This site poses a mixed chemical problem: a binder must cover exposed nonpolar side chains on a helical surface while also satisfying acidic groups at one end and polar and basic groups at the other. The target is the N,N'-diacetylchitobiose-specific phosphotransferase enzyme IIA component from Gammaproteobacteria. Every structure and outcome here is computed, with nothing measured at the bench.

Target sequence: MDLENEVMELIANAGYARSLVFQAMRCAREEEDFVQAEQYMQQAQEALSGAHHVQTKLIEMDEGSGKIPVHLVMVHAQDHLMNAIMLMEMGREIIALHQKIAR

Starting minibinder, 91 residues: SLRRWKKKALQIARRLVSEAGMEPFDFDEFGVDEDDVEVETLEEILAKLKEVVAEAKASGDGNADEYQVTVDAIESAFDLVFLLAEAEAAQ

The binder's first helix faces target Asp2, Glu4, Met8 and Glu9. Its third helix runs from target Gln23 and Arg26, past Tyr16 and Ile11, to Val73. Each variant is built on the baseline, the best design so far, and compared with it.

## Variant 1

Following S76R+D79L+L83F, the binder is predicted to bind less tightly. In the third helix, Ser76 rests on target Ile11; arginine also reaches target Gly15 and His80 but brings its positive charge near Arg18. Binder positions 79 and 83 keep their contacts. Repulsion or crowding at 76 is plausible, though no mutation is isolated, and all three are dropped.

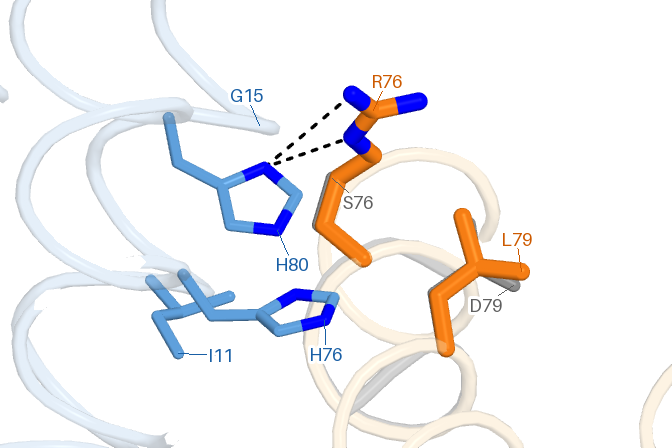
S76R and D79L, with old side chains gray, new ones orange, and target Ile11, Gly15, His76 and His80 blue. The close-ups each come from a single predicted structure, whose polar contacts are dashed; the text counts only contacts that most of the models share.

## Variant 2

Our model estimates that I12R+D65P+L83A greatly diminishes binding. In the baseline, binder Ile12 lies against target Met8 and Glu9, binder Asp65 engages target Gln23, Arg26 and Tyr40, and binder Leu83 meets target Leu72 and His76. The variant cannot be placed reliably, so its contacts are unknown. Proline may disturb the third helix. The baseline stays.

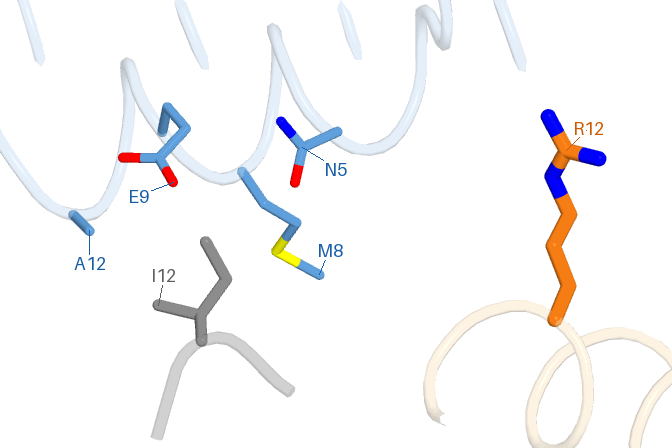
I12R, laid onto the earlier design's pose, beside target Asn5, Met8, Glu9 and Ala12.

## Variant 3

When K8Y+A9I+D72H is applied, predicted binding weakens sharply. Binder Lys8 originally forms a salt bridge with target Asp2, binder Ala9 touches target Met8, and binder Asp72 hydrogen-bonds to target Ser19. No trustworthy arrangement emerges for the variant, so lost polar contacts and added bulk remain only guesses. The set is discarded.

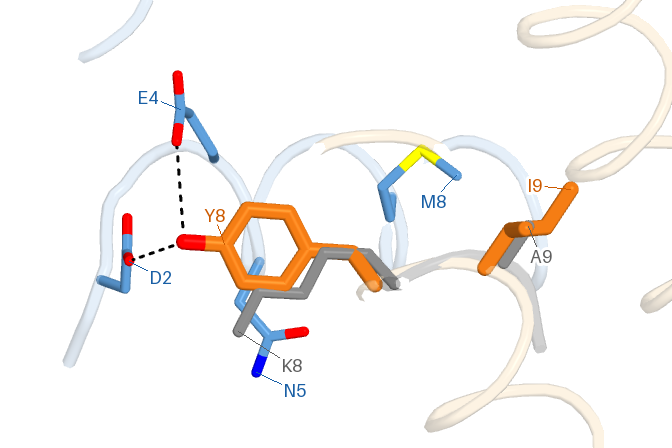
K8Y and A9I near target Asp2, Glu4, Asn5 and Met8.

## Variant 4

Engineered into the baseline, A73V roughly preserves modelled binding. This third-helix position keeps its contact with target Tyr16 and adds Ala12, while binder Ala9 loses target Met8. There seems to be room for valine but no clear benefit, so alanine stays.

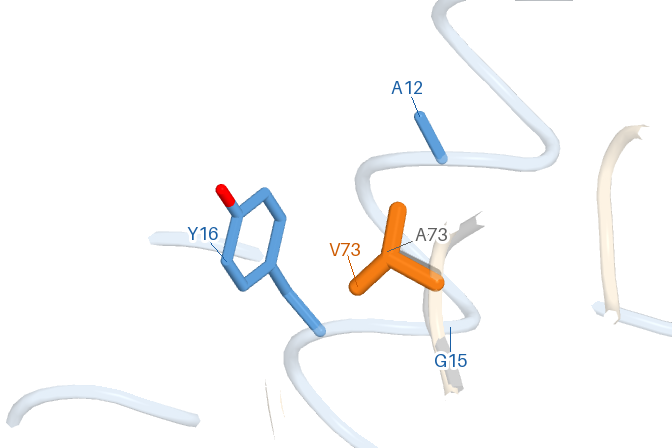
A73V beside target Ala12, Gly15 and Tyr16.

## Variant 5

According to the structural model, I12A leaves binding essentially unaffected. Isoleucine in the first helix covers target Met8 and Glu9, whereas alanine only grazes Met8. Binder Ala77 also replaces Leu80 against that methionine. The larger side chain appears dispensable, but the baseline is unchanged.

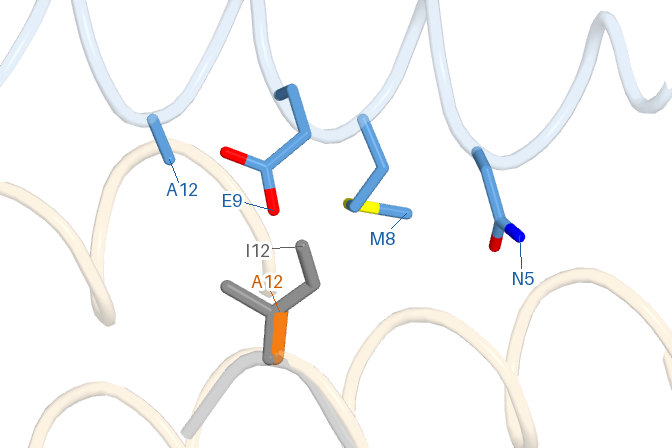
I12A opposite target Asn5, Met8, Glu9 and Ala12.

## Variant 6

Following K8N, the binder is expected to hold about as tightly as the baseline. Lysine pairs with target Asp2 and leans on Glu4; asparagine gives up both and touches target Asn5. The salt bridge may be worth little because Asp2 sits in a loop near the chain's end. Binder Lys8 stays.

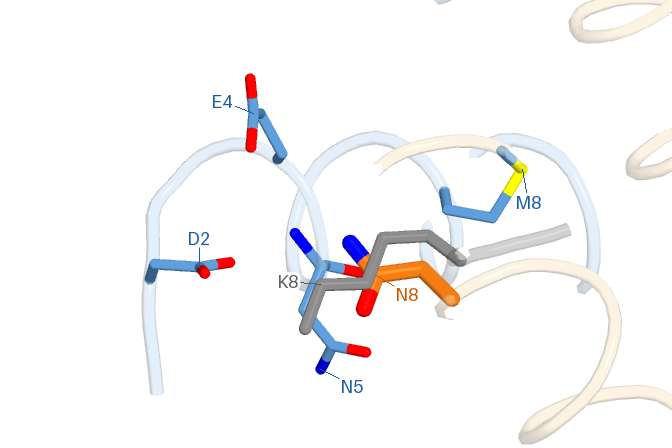
K8N among target Asp2, Glu4, Asn5 and Met8.

## Variant 7

Our model estimates that S76L diminishes binding. Leucine keeps serine's contact with target Ile11 and adds Gly15 and His80, as arginine does in variant 1. Since an uncharged replacement also fares poorly, bulk is the likelier shared problem: the helices may approach too closely here for a large side chain. Serine is retained.

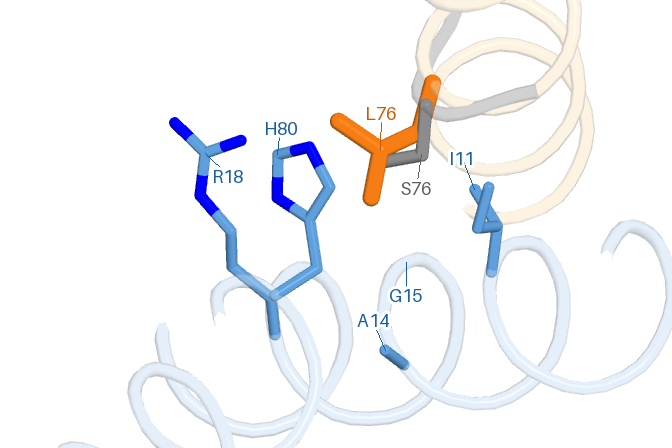
S76L facing target Ile11, Ala14, Gly15, Arg18 and His80.

## Variant 8

When W5F is applied, predicted binding strengthens. Both first-helix rings sit against target Glu4, Val7, Met8 and Val73. Nearby, binder Arg4 gains packing against target Glu4, and binder Ala9 loses target Met8. The smaller ring may fit this largely nonpolar patch more comfortably, though the contacts do not settle why. W5F enters the baseline.

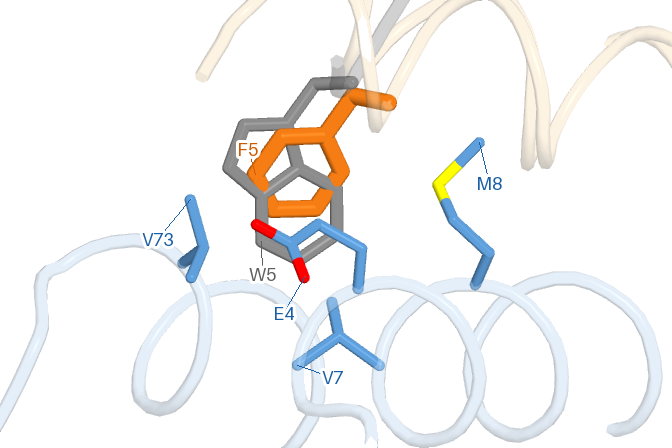
W5F against target Glu4, Val7, Met8 and Val73.

## Variant 9

Engineered into the baseline, V69R tightens modelled binding. Valine in the third helix touches target Tyr16, Ser19 and Leu20. Arginine keeps these, extends to target Gln23, and hydrogen-bonds to both Tyr16 and Gln23. Binder Asp65 also gains a backbone hydrogen bond with that glutamine. Arginine probably suits this surface because its hydrocarbon stem packs while its tip donates hydrogen bonds. V69R is carried forward.

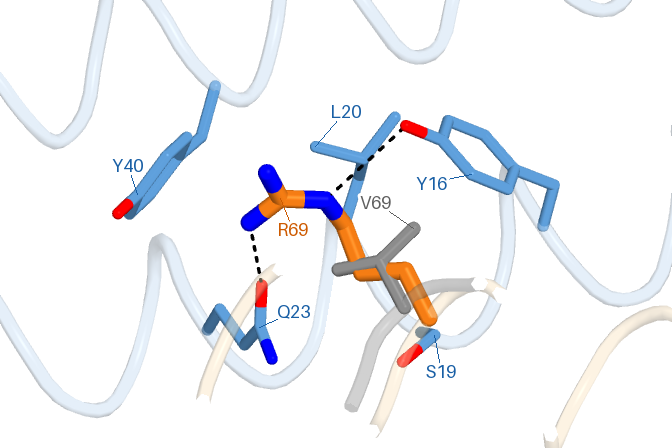
V69R with target Tyr16, Ser19, Leu20, Gln23 and Tyr40.

## Variant 10

According to the structural model, F5W+R69H+A73M greatly decreases binding. Binder Trp5 regains contact with target Val7 but reverses a favorable mutation. Binder His69 hydrogen-bonds to target Ser19 and Gln23, losing arginine's bond to Tyr16. Binder Met73 puts more bulk against the same target Ala12 and Tyr16. Their shares of the loss cannot be separated, and none is kept.

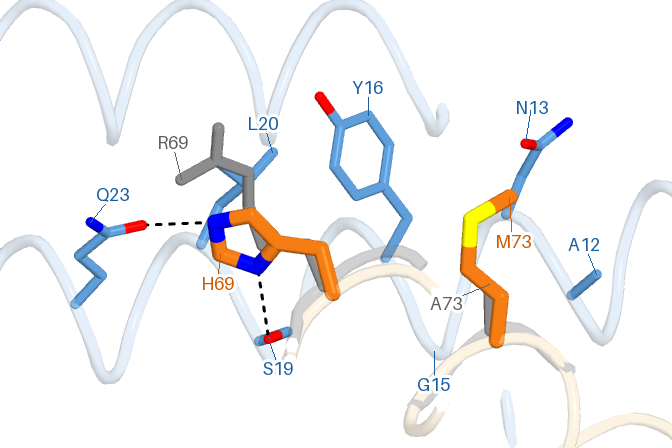
R69H and A73M along target Ala12, Tyr16, Ser19, Leu20 and Gln23.

## Variant 11

Following E43R+Q68E+L83M, the binder is predicted to bind more tightly. In the third helix, Gln68 hardly reaches the target, whereas glutamate hydrogen-bonds to target Gln23 and forms a salt bridge with Arg26. Binder Met83 settles against target His76, which leucine only brushes in this baseline. Position 43, in the second helix, makes no lasting target contact either way. The new charge pair is a plausible cause but is not tested alone. All three mutations join the baseline.

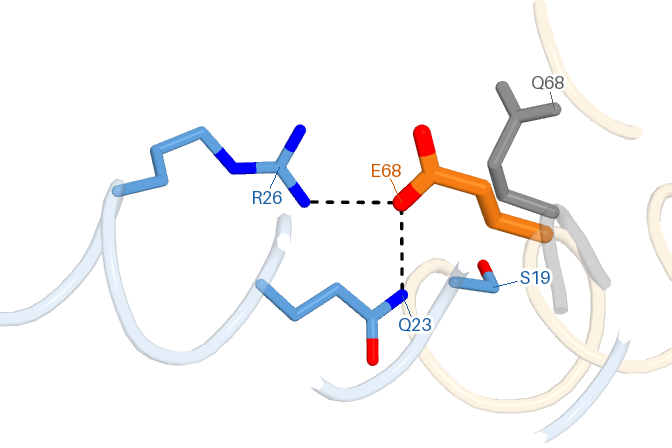
Q68E near target Ser19, Gln23 and Arg26.

## Variant 12

Our model estimates that F5E diminishes binding. The ring's packing against target Glu4, Val7, Met8 and Val73 disappears, and a negative charge now sits near Glu4. Uncovered nonpolar surface and repulsion probably outweigh a new salt bridge from binder Lys8 to that glutamate. Phenylalanine stays.

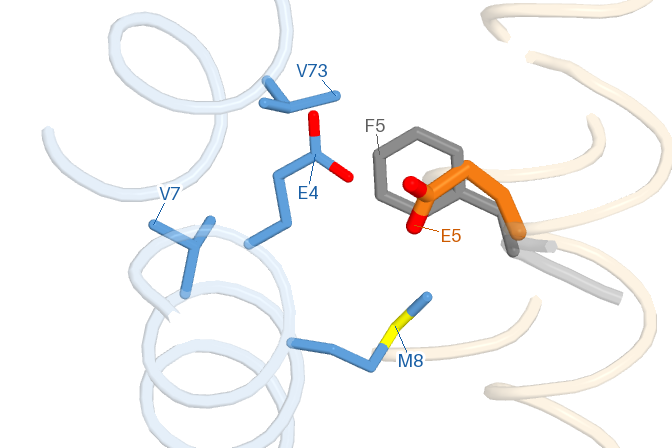
F5E beside target Glu4, Val7, Met8 and Val73.

## Variant 13

When K8R is applied, binding is expected to stay about the same. Arginine reproduces lysine's salt bridge with target Asp2 and its packing against Glu4 and Asn5. Together with K8N, this suggests a tolerant position. The baseline keeps lysine.

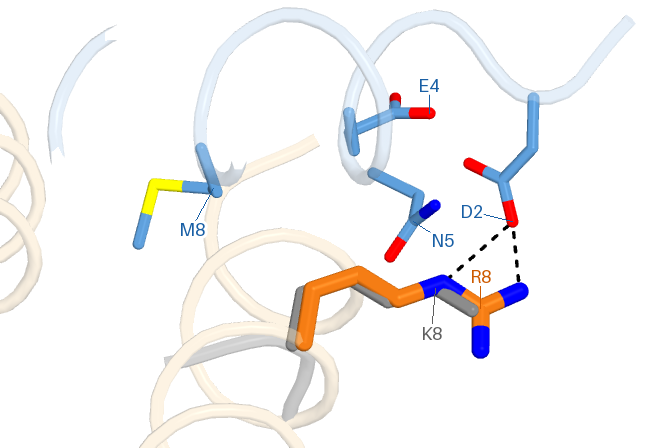
K8R next to target Asp2, Glu4, Asn5 and Met8.

## Variant 14

Engineered into the baseline, D65N roughly preserves computed binding. Asparagine retains aspartate's packing and backbone hydrogen bond with target Gln23, as well as the hydrogen bond to Tyr40. An added hydrogen bond to target Arg26 brings no evident gain, so the mutation is not adopted.

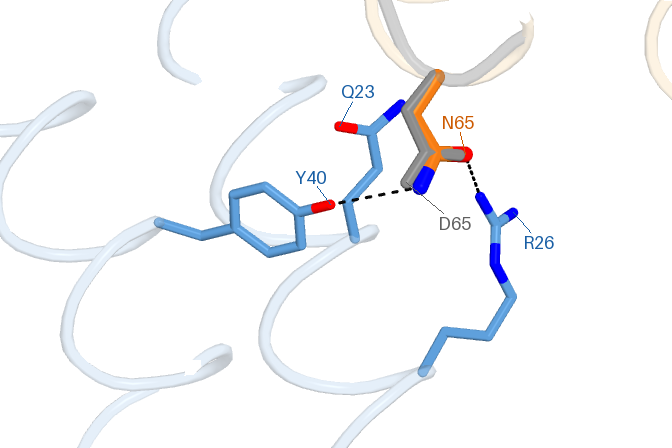
D65N with target Gln23, Arg26 and Tyr40.

## Variant 15

According to the structural model, D65M leaves binding largely unaffected. Methionine loses the hydrogen bond to target Tyr40 but keeps the packing and backbone bond with Gln23. Those surviving contacts need no particular side chain chemistry, which may explain the tolerance. Aspartate remains.

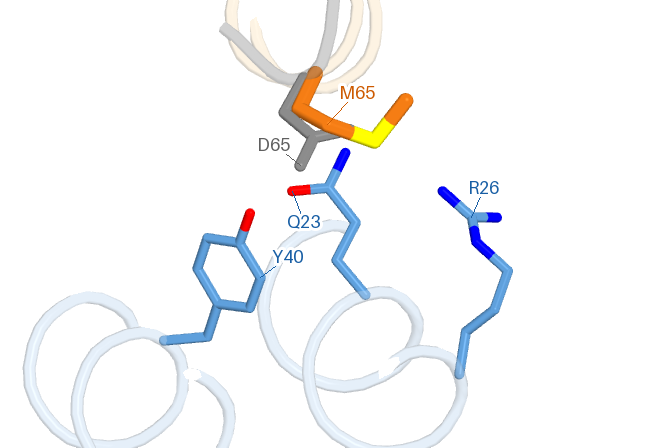
D65M facing target Gln23, Arg26 and Tyr40.

## Variant 16

Following R69H, the binder is predicted to bind less tightly. Histidine still touches target Tyr16, Ser19, Leu20 and Gln23, but here makes neither of arginine's hydrogen bonds. Binder Asp65 and Glu68 also lose their hydrogen bonds with target Gln23, suggesting that arginine supports a wider polar network. It stays in the baseline.

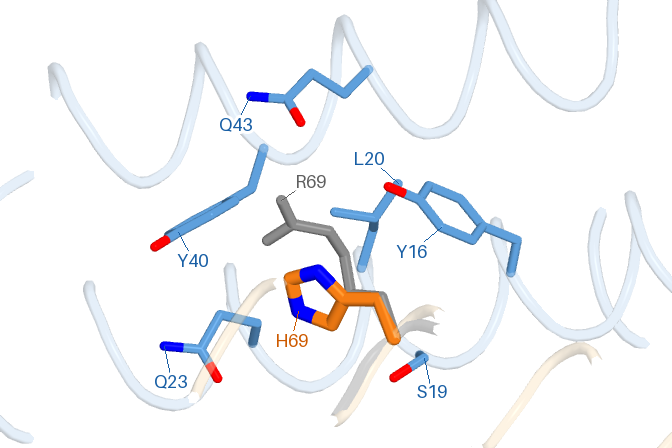
R69H among target Tyr16, Ser19, Leu20, Gln23, Tyr40 and Gln43.

## Variant 17

Our model estimates that R69F diminishes binding. Phenylalanine covers the same target residues as arginine and adds Tyr40, but its ring cannot replace the hydrogen bonds. Binder Asp65 also loses its hold on target Gln23. Packing alone appears insufficient here, and arginine is kept.

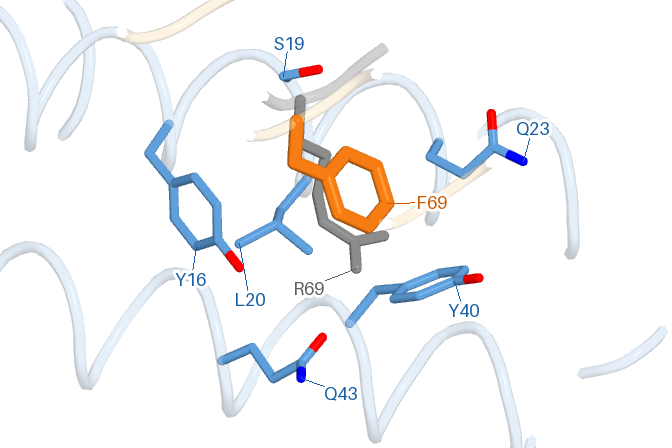
R69F against target Tyr16, Ser19, Leu20, Gln23, Tyr40 and Gln43.

## The resulting design

The best design is variant 11, carrying W5F+E43R+Q68E+V69R+L83M relative to the start. Its predicted binding is far better than the starting design's, and its interface is modelled with confidence.

Final sequence: SLRRFKKKALQIARRLVSEAGMEPFDFDEFGVDEDDVEVETLREILAKLKEVVAEAKASGDGNADEYERTVDAIESAFDLVFMLAEAEAAQ

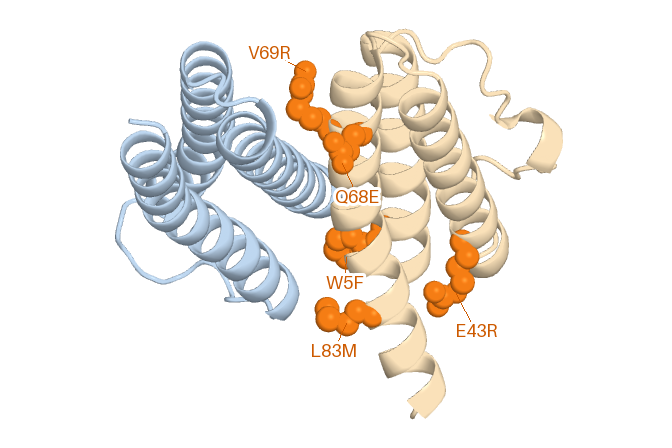
The whole final complex, with the target pale blue, the binder pale orange, and side chains that differ from the start as orange spheres.

## What the target favors

The predictions favor two anchors. Binder position 5 prefers a nonpolar ring over target Val7, Met8 and Val73, with phenylalanine ahead of tryptophan. Binder position 69 prefers arginine, the only residue tried that both packs there and hydrogen-bonds to target Tyr16 and Gln23 together. Binder Glu68, paired with target Arg26, is favored as part of a set with binder Arg43 and Met83.

Binder positions 8, 12, 65 and 73 tolerate the single mutations tried without improving, although each also appears in a combination that fares far worse. Binder Leu80 and Leu84 cover nonpolar target surface but are untested. The predictions argue against a bulky replacement for binder Ser76, an acid at position 5 beside target Glu4, and histidine or phenylalanine in place of binder Arg69.